# Side-chain swaps in an antibody Fv against a bacterial cytoskeletal protein

The target is a polymer-forming cytoskeletal protein from bacteria, or possibly one domain of it.

Target sequence: MNVVGLNSLVIGTIECEKDVFVAGRFEGTIVTKGALHIYPEGEVKGTVKAKDLTVAGRIQGEIEVTNRLKVKNSANLEANISTRFLDWEEGAVLEGEVHTFY

The site consists mostly of strands and is rich in glutamate, with small glycines in the adjoining loops. The binder is an antibody Fv.

Starting design: VH: QVQLKESGPGLVAPSQSLSITCTVSGFSLTSYSVHWVRQPPGKGLEWLGVINTFGRTSYNSALMSRLSINRDNSKSQVFLKLNSLQTDDTAIYYCARALFYFFYTLAYWGQGTLVTVSA VL: DIQMTQSPASLSASVGETVTITCRASENIRDRLAWYQHKQGKSPQLLVYNADNLEEGVPSRFSGSGSGTQFSLKINSLQPEDFGSYYCQHYRFSRITFGGGTKLEIK

The predicted pose of the binder on its target:
């Protein structure tokens, strides 16, 4: 269980097998074999690799999702994205490119 | 301390291929994109392409049939290859790292390497 | 691809003058524009990003402005070290382009 808490700034690298939850600010690299969850207050700058990603907050950088990316209506993405499946809620904002693969 | 250094052949004959190596230090190639830019004599800067943090590439559309960019993360090296050289490929070739993770603002540059394409 | 039209192509000015260089994008790039200085024999130097953010270490006499498709770089009170070439560059998407450049010569 890996958490970046509200009102926190973490700079560095998270590499793990389990789910990661971001409610605060993270800068750097997140690599997980599990799911990454970015809460509405969460902000990530950098590189993200996950099996599944659910975003309700902000991401700026590069995103690779090996299975499913879910983008909630509150999300703001400034990113180049690679994902197998994409679930996009109306209202979400994207600046960047999306590449899907099978 | 972020550094980039280009190493190239100097002089190459037309119709041959150009290979330039960019050796980087102070950052990981999995964390920042690396770009190639050239400047022909008396002309402006021309962007050639990028390799992003996942190893995906995008190229200048006018050159993409002749260009490839590859990397070796374990050696901290990025490679530029340009095929079917002509004399107008003579230029100073730079590698550069973006300032931010996504925004391709090129804040860190190598010193450049001159490549002359001449019979 | 997005084309960047930069003007003027060359400019002569005296030390102490104020000059403005402009850049026009062929389509909306929001604020995703950078300015570079390139002196002969040196590597290019980033001056401005996001249209109006001054890079660390760049003198405050430099300023950028604009959004959408029209942008400007202004240099107040020119110094001898300011001569050289200036380039705009967009970075809205993964294939970036430079403007044609402006050569600034000191009279």
């Amino acid at each position: 269980m890996n958490v970046v808490g509200l009102n926190s700034l973490v700079i560095g690298t998270i590499e793990c097998e389990k789910d990661v939850f971001v409610a605060g600010r993270f800068e750097g690299t997140i690599v997980t074999k599990g799911a990454l969850h970015i809460y509405p207050e969460g902000e990530v700058k950098g590189t993200v690799k996950a099996k599944d990603l659910t975003v309700a907050g902000r991401i700026q950088g590069e995103i690779e999702v090996t299975n499913r990316l879910k983008v909630k209506n509150s999300a703001n993405l400034e990113a180049n994205i690679s994902t197998r499946f994409l679930d996009w809620e109306e209202g979400a904002v994207l600046e960047g490119e999306v590449h899907t693969f099978y | 301390q972020v550094q980039l250094k280009e190493s190239g052949p100097g002089l190459v004959a037309p119709s041959q291929s150009l290979s330039i190596t960019c050796t980087v230090s102070g950052f990981s190639l999995t964390s920042y994109s690396v770009h190639w830019v050239r400047q022909p004599p008396g002309k402006g800067l021309e962007w050639l392409g990028v390799i992003n943090t996942f190893g995906r590439t995008s190229y200048n559309s006018a050159l993409m049939s002749r260009l490839s960019i590859n990397r070796d993360n374990s050696k901290s090296q990025v490679f530029l290859k340009l095929n079917s050289l002509q004399t107008d490929d003579t230029a100073i070739y730079y590698c550069a790292r973006a300032l931010f993770y996504f925004f391709y603002t090129l804040a860190y540059w190598g010193q450049g390497t001159l490549v002359t394409v001449s019979a | 691809d997005i084309q960047m039209t930069q003007s003027p192509a060359s400019l002569s000015a005296s030390v102490g003058e104020t000059v403005t260089i402009t850049c026009r994008a062929s389509e909306n790039i929001r604020d995703r524009l950078a300015w570079y200085q390139h002196k002969q024999g040196k590597s290019p130097q980033l001056l401005v990003y996001n249209a109006d953010n001054l890079e660390e270490g760049v003198p405050s006499r430099f300023s950028g402005s604009g959004s959408g498709t029209q942008f400007s770089l202004k240099i107040n009170s020119l110094q001898p070290e300011d001569f050289g070439s200036y380039y705009c560059q967009h970075y809205r998407f993964s294939r970036i382009t430079f403007g044609g450049g402006t050569k600034l010569e000191i009279k």

Heavy- and light-chain residues carry the prefixes H: and L:, and target residues have none. Numbering runs sequentially along each chain. All structures and binding outcomes here come from computational prediction, not measurement.

At the start, H:F54, H:Y101 and H:F102 lay aromatic rings against the site, while L:R30, L:R32 and L:R92 pair with E78 or E95. Each step modifies the running best and is compared with it.

## Step 1

The swap H:S33→N, in CDR-H1, is predicted to be harmful. The serine has no stable contact with the target, and the asparagine variant cannot be placed reliably. No lost contact explains the result, and the starting design remains the running best.

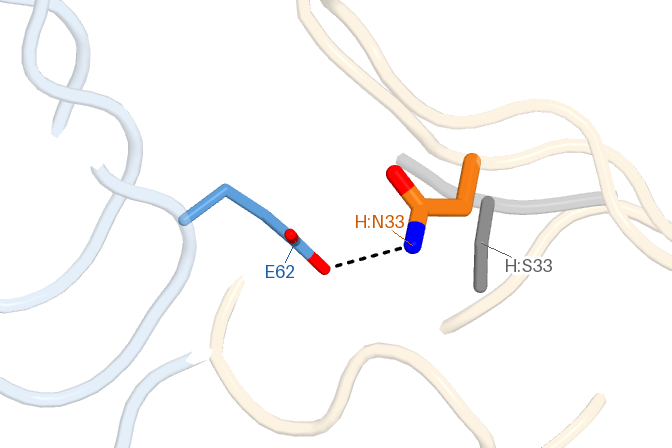
H:S33→N near E62, with the old side chain in gray, the new one in orange and target residues in blue. These views use one predicted model apiece and draw its polar contacts as dashes; the description keeps to bonds found in a majority of the models.

## Step 2

With H:F54→W, H:Y101→R and H:F103→W together, predicted affinity falls sharply. H:F54 in CDR-H2 rests on T47, E62, I63 and E64. In CDR-H3, H:Y101 covers E27, K45 and G46, while H:F103 only grazes Q60 and E78. The variant's binding mode is uncertain. Larger rings may crowd the surface, and arginine could repel K45.

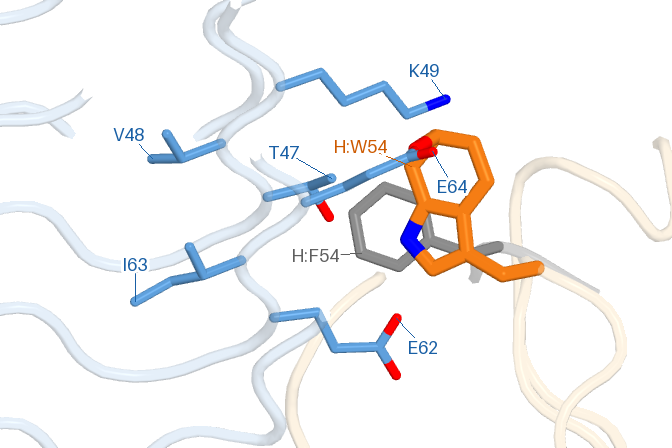
H:F54→W with T47, V48, K49 and E62 to E64.

## Step 3

Combining H:F102→S with L:R30→Y is predicted to be very harmful. The phenylalanine spans Q60, G61 and E78 to N80, and the CDR-L1 arginine forms a salt bridge with E95. Serine offers little packing surface and tyrosine has no charge, so either could account for the poorly defined complex.

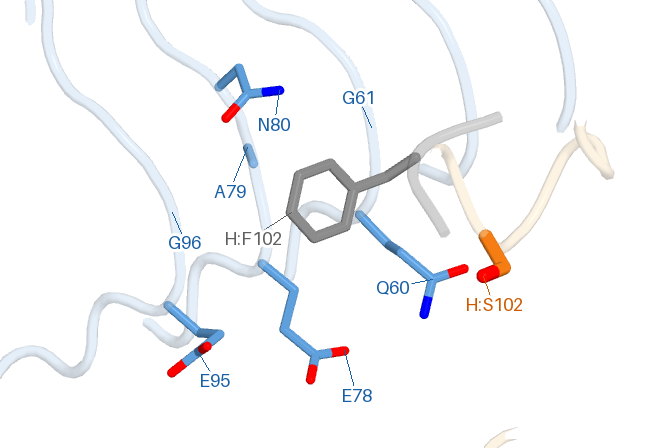
H:F102→S overlaid on the earlier design's pose, with Q60, G61, E78 to N80, E95 and G96.

## Step 4

Predicted affinity falls steeply with H:Y101→S, H:Y104→N and L:R92→N. The original residues supply packing around K45, a hydrogen bond to N80 and a salt bridge to E95, respectively. The shorter, neutral replacements may not reach those partners, and no dependable arrangement emerges.

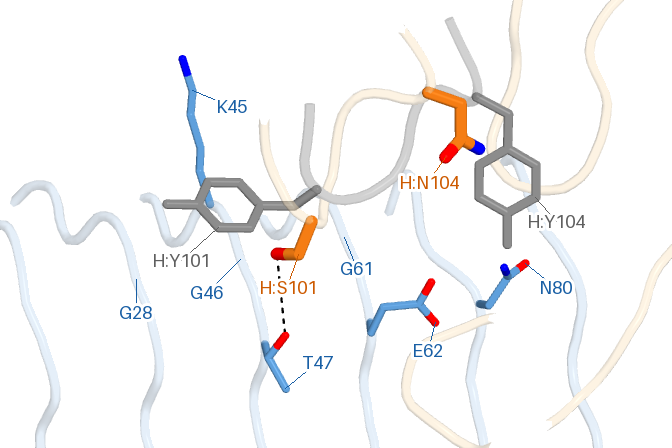
H:Y101→S and H:Y104→N with G28, K45 to T47, G61, E62 and N80.

## Step 5

On its own, H:F102→P is predicted to be harmful, and the Fv's placement becomes uncertain. Proline gives up the broad ring lying over Q60, G61 and E78 to N80, and it also restricts the backbone. Lost packing or an altered CDR-H3 shape could be responsible.

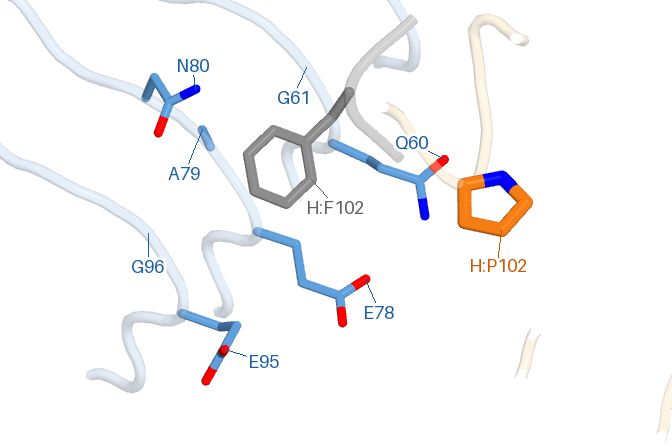
H:F102→P overlaid on the earlier design's pose, with Q60, G61, E78 to N80, E95 and G96.

## Step 6

H:F54→R with L:S94→A brings a large fall in predicted affinity and leaves the complex unresolved. Arginine might seem suited to E62 and E64, but it replaces a flat hydrophobic ring with a flexible, charged chain. In CDR-L3, L:S94 bonds to E97 through both side chain and backbone, and alanine lacks the necessary hydroxyl for the former.

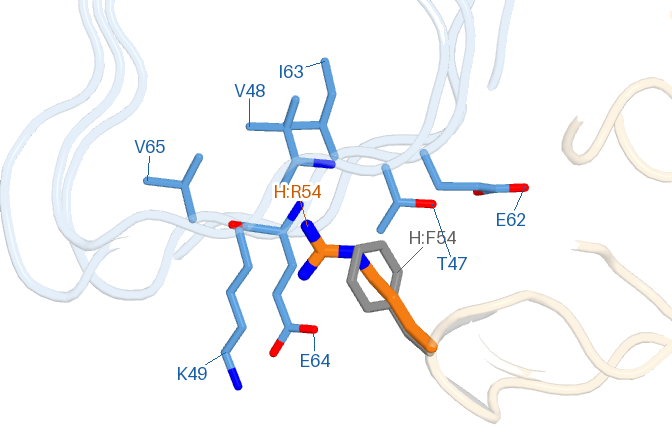
H:F54→R overlaid on the earlier design's pose, with T47 to K49 and E62 to V65.

## Step 7

The combination of H:T53→V, H:F102→Y and L:S94→T is predicted to be helpful. Valine keeps the threonine's contact with E62 and adds T47. Tyrosine stays against Q60 and G61 and hydrogen-bonds to Q60, but leaves E78 to N80. L:T94 preserves the bonds to E97 and adds packing against N80 and E97. Elsewhere, H:Y101 loses E27.

These conservative swaps plausibly refine the fit, though none can be credited individually. All three enter the running best.

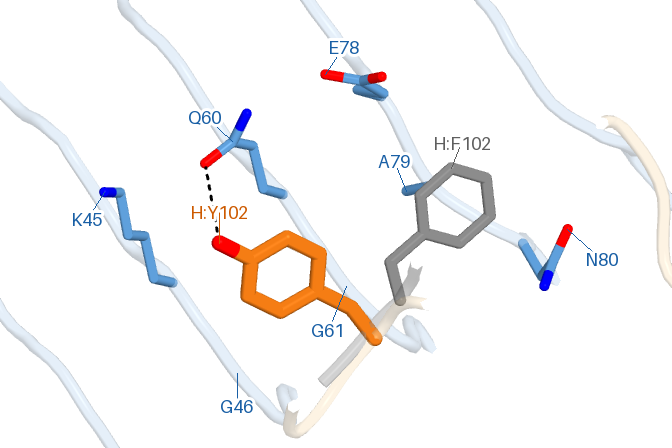
H:F102→Y with K45, G46, Q60, G61 and E78 to N80.

## Step 8

Predicted affinity falls markedly with H:R56→M and L:F93→Y. Here H:R56 only brushes S82, and L:F93 lies against E97. The variant has no well-defined placement, which these modest contacts do little to explain. Losing a positive charge near an acidic surface may contribute.

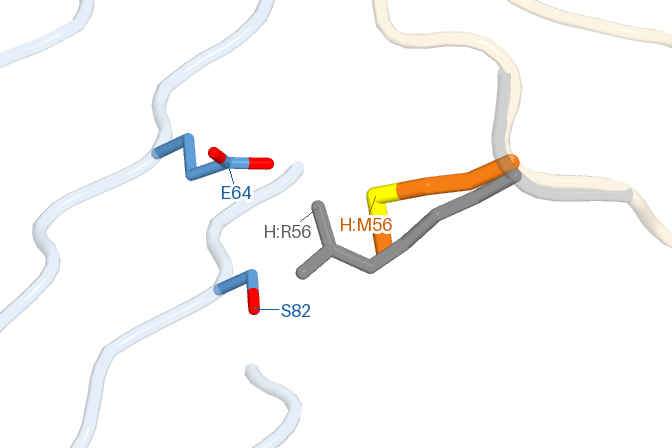
H:R56→M overlaid on the earlier design's pose, with E64 and S82.

## Step 9

The single swap L:R95→P is predicted to be very harmful. This arginine has no persistent target contact, yet the variant cannot be docked with confidence. The effect is probably indirect: proline may distort CDR-L3, which presents L:R92, L:F93 and L:T94 to the target.

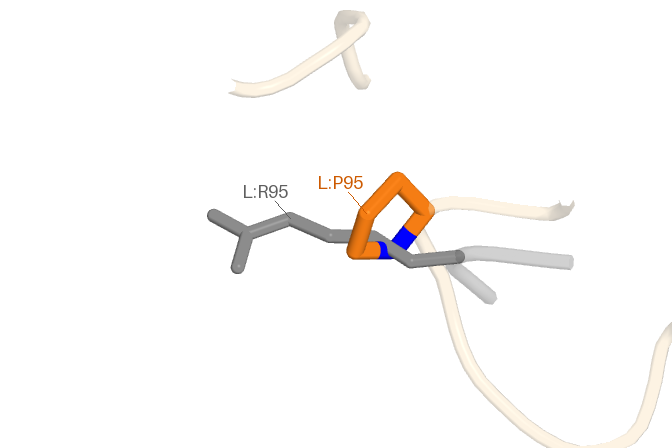
L:R95→P, with no target residue close enough to be drawn.

## Step 10

H:S33→N, now made on the design from step 7, is predicted to be helpful. Where serine had no lasting contact, the longer asparagine rests against E62 and hydrogen-bonds to it. CDR-H3 contacts also shift. H:F100 meets G28, and H:Y101 regains E27 and forms a backbone hydrogen bond with Q60 while losing G46. H:Y102 no longer rests on Q60 and G61.

The contrast with step 1 suggests that asparagine's value depends on the swaps made in between. It joins the running best.

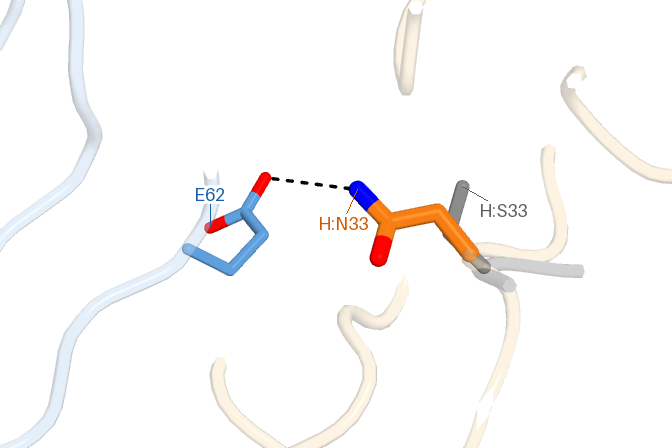
H:S33→N beside E62.

## Step 11

Pairing H:F54→Y with H:Y101→Q makes predicted affinity fall sharply, with no trustworthy model of the complex. H:F54 now reaches K49 as well as T47 and E62 to E64, and an added hydroxyl may fit poorly there. Glutamine could retain the backbone bond from H:Y101 to Q60, but has no ring to lay over E27 and K45.

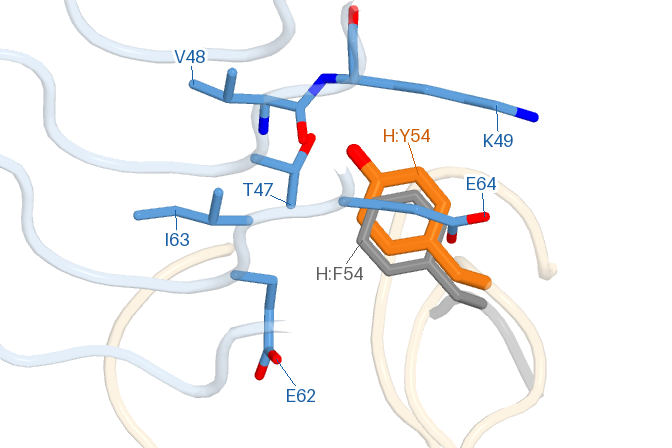
H:F54→Y with T47 to K49 and E62 to E64.

## Step 12

Together, H:F54→L, H:R56→Q and L:F93→Y are predicted to be strongly harmful. Leucine is hydrophobic but lacks the flat face that H:F54 presents to the strands. H:R56 at this stage bonds to N80 and lies on S82, which the shorter glutamine may not manage. L:F93 touches E95, and its swap recurs from step 8, again in company. The variant's contacts cannot be assigned reliably.

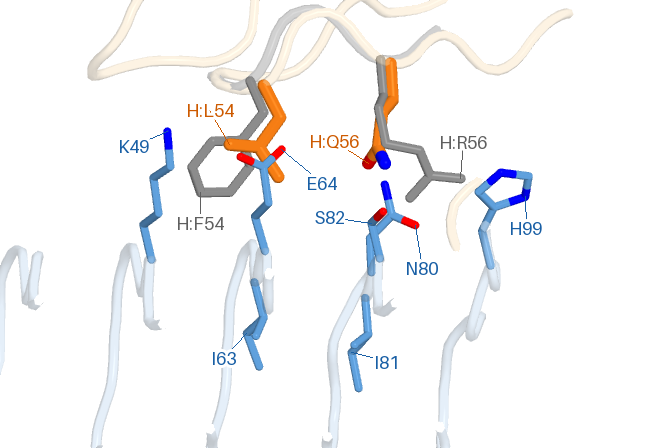
H:F54→L and H:R56→Q overlaid on the earlier design's pose, with K49, I63, E64, N80 to S82 and H99.

## Step 13

A large fall in predicted affinity follows H:Y104→E and L:R32→H. The tyrosine now hydrogen-bonds to E62, and the arginine forms a salt bridge with E78. Glutamate would put like charges together, while histidine is shorter than arginine and mostly neutral. Both plausibly contribute to the Fv finding no clear position.

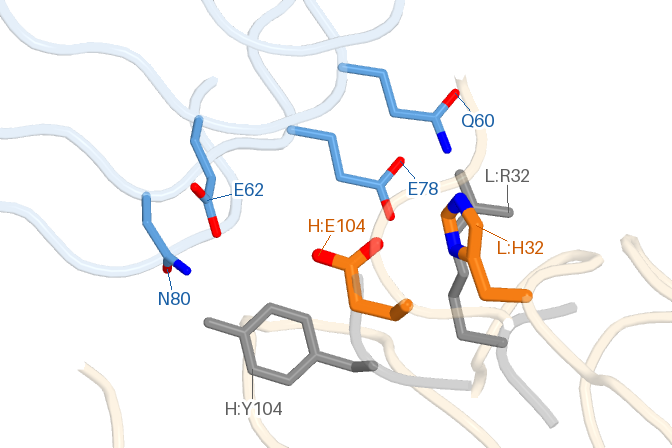
L:R32→H and H:Y104→E with Q60, E62, E78 and N80.

## Step 14

H:F54→Y and H:Y101→W are jointly predicted to be very harmful. Both positions stay aromatic, yet the complex becomes ill-defined. The patches around T47 and K45 may demand particular ring shapes. H:F54→Y also appears in step 11, so it could underlie both results.

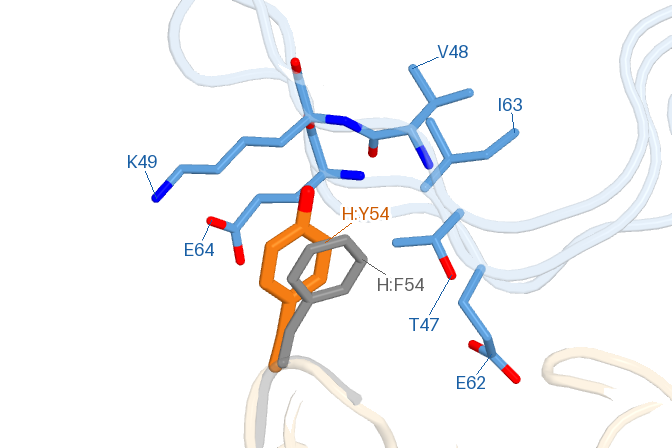
H:F54→Y overlaid on the earlier design's pose, with T47 to K49 and E62 to E64.

## Step 15

With H:R56→Q, H:Y101→E and L:R30→P, predicted affinity falls a long way. The swaps remove the arginine that reaches N80 and S82, replace the ring beside E27 with a like charge, and eliminate the salt bridge from L:R30 to E95. No reliable placement results, perhaps because a less positive Fv suits this acidic site poorly.

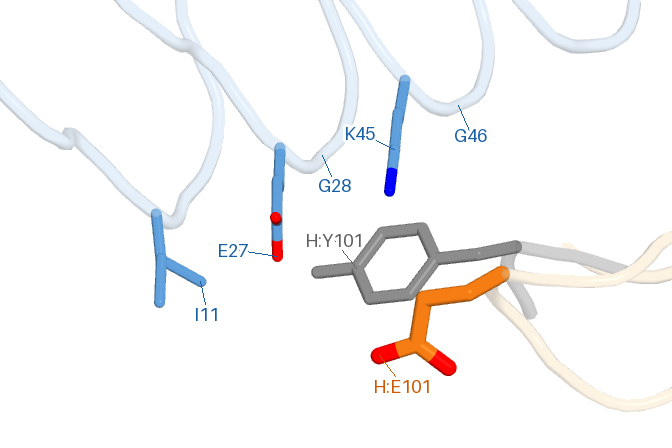
H:Y101→E overlaid on the earlier design's pose, with I11, E27, G28, K45 and G46.

## Step 16

The set H:F54→Q, H:F100→L and L:R92→Y is predicted to be severely harmful. It takes away the ring spanning T47, K49 and E62 to E64, the ring touching G28, and a charge paired with E95. The resulting complex is too uncertain to show which loss matters most.

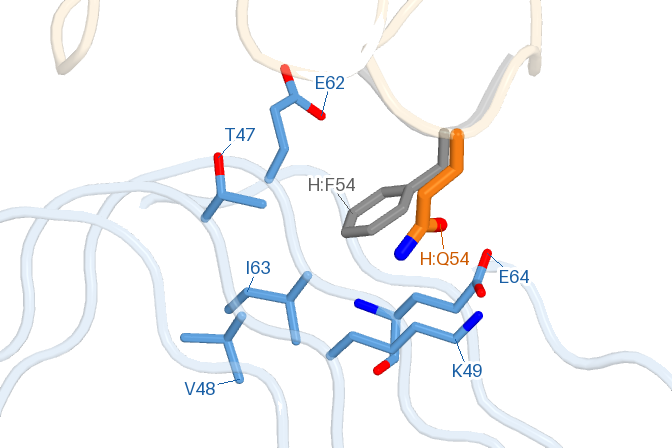
H:F54→Q overlaid on the earlier design's pose, with T47 to K49 and E62 to E64.

## Step 17

Predicted affinity rises with H:A98→G and H:F100→L. Position H:98 has no regular target contact before or after, and leucine gives up the contact with G28. The gains lie in CDR-H2, where H:F54 extends to V48 and H:R56 bonds to S82 and leans on the target's F101. Meanwhile, H:N33 and H:V53 lose E62.

Smaller side chains in CDR-H3 may let the Fv settle differently. Both swaps pass into the running best, and the outcome suggests that the other two swaps drove the result of step 16.

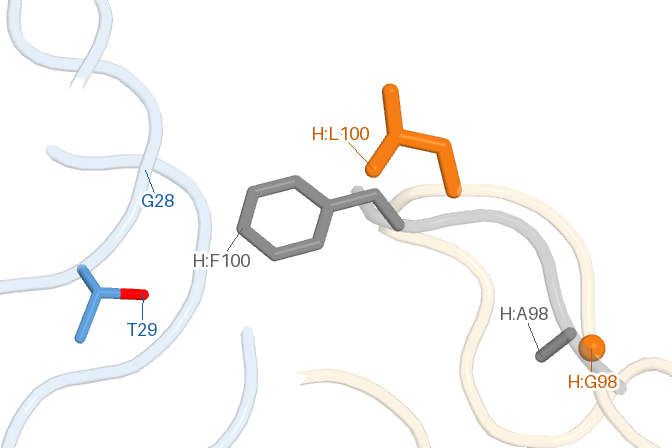
H:F100→L and H:A98→G with G28 and T29.

## Step 18

H:R56→G combined with H:Y104→S is predicted to be highly harmful. By now, H:R56 forms a salt bridge with E64, bonds to S82 and lies against S82 and F101. H:Y104 both rests on and bonds to E62. Glycine and serine are probably too small to replace these interactions, and the Fv loses its defined position.

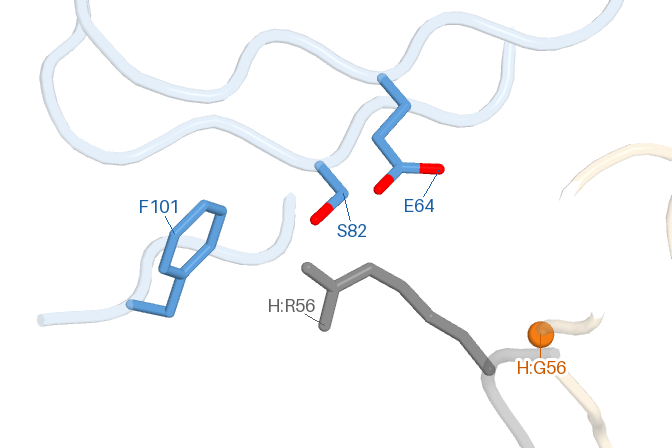
H:R56→G and H:Y104→S with E64, S82 and F101.

## The final design

The best design overall comes from step 17, and its predicted affinity is far above that of the start. It carries H:S33→N, H:T53→V, H:A98→G, H:F100→L, H:F102→Y and L:S94→T, and its interface is modelled with confidence.

Final design: VH: QVQLKESGPGLVAPSQSLSITCTVSGFSLTSYNVHWVRQPPGKGLEWLGVINVFGRTSYNSALMSRLSINRDNSKSQVFLKLNSLQTDDTAIYYCARGLLYYFYTLAYWGQGTLVTVSA VL: DIQMTQSPASLSASVGETVTITCRASENIRDRLAWYQHKQGKSPQLLVYNADNLEEGVPSRFSGSGSGTQFSLKINSLQPEDFGSYYCQHYRFTRITFGGGTKLEIK

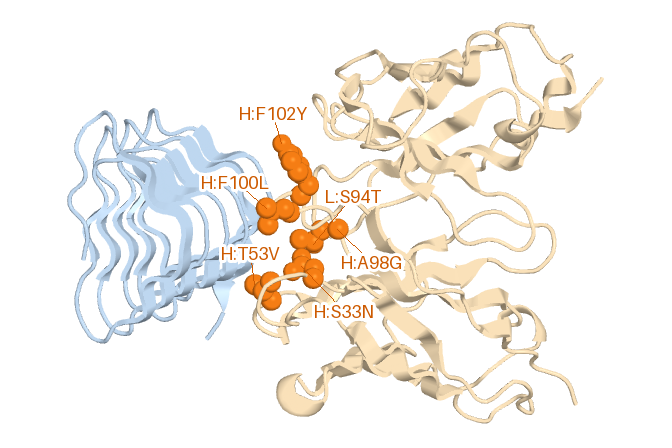
The final complex, with the target in pale blue, the binder in pale orange and side chains that differ from the start as orange spheres.

## What the target wants from a binder

The predictions favor aromatic rings across the strands and neighboring glycines. H:F54 covers T47 to K49 and E62 to E64, H:Y101 covers E27, K45 and G46, and H:F103 meets G46, G61 and E62. On the light chain, L:F93 lies over G96 and E97.

They also favor positive charges and hydrogen-bond donors facing the glutamates. H:R56 pairs with E64, L:R32 with E78, L:R92 with E95, and L:R30 with both E78 and E95. H:N52 and H:Y104 bond to E62, and the hydroxyl-bearing L:T94 bonds to E97.

Predicted gains come from modest changes around this core, some of them context-dependent or apparently indirect. The predictions argue against proline at H:102 or L:95, each tested alone. They also disfavor removing the interface arginines, adding acidic residues, or replacing H:F54, H:Y101 or H:Y104, although those swaps were tested only in combination.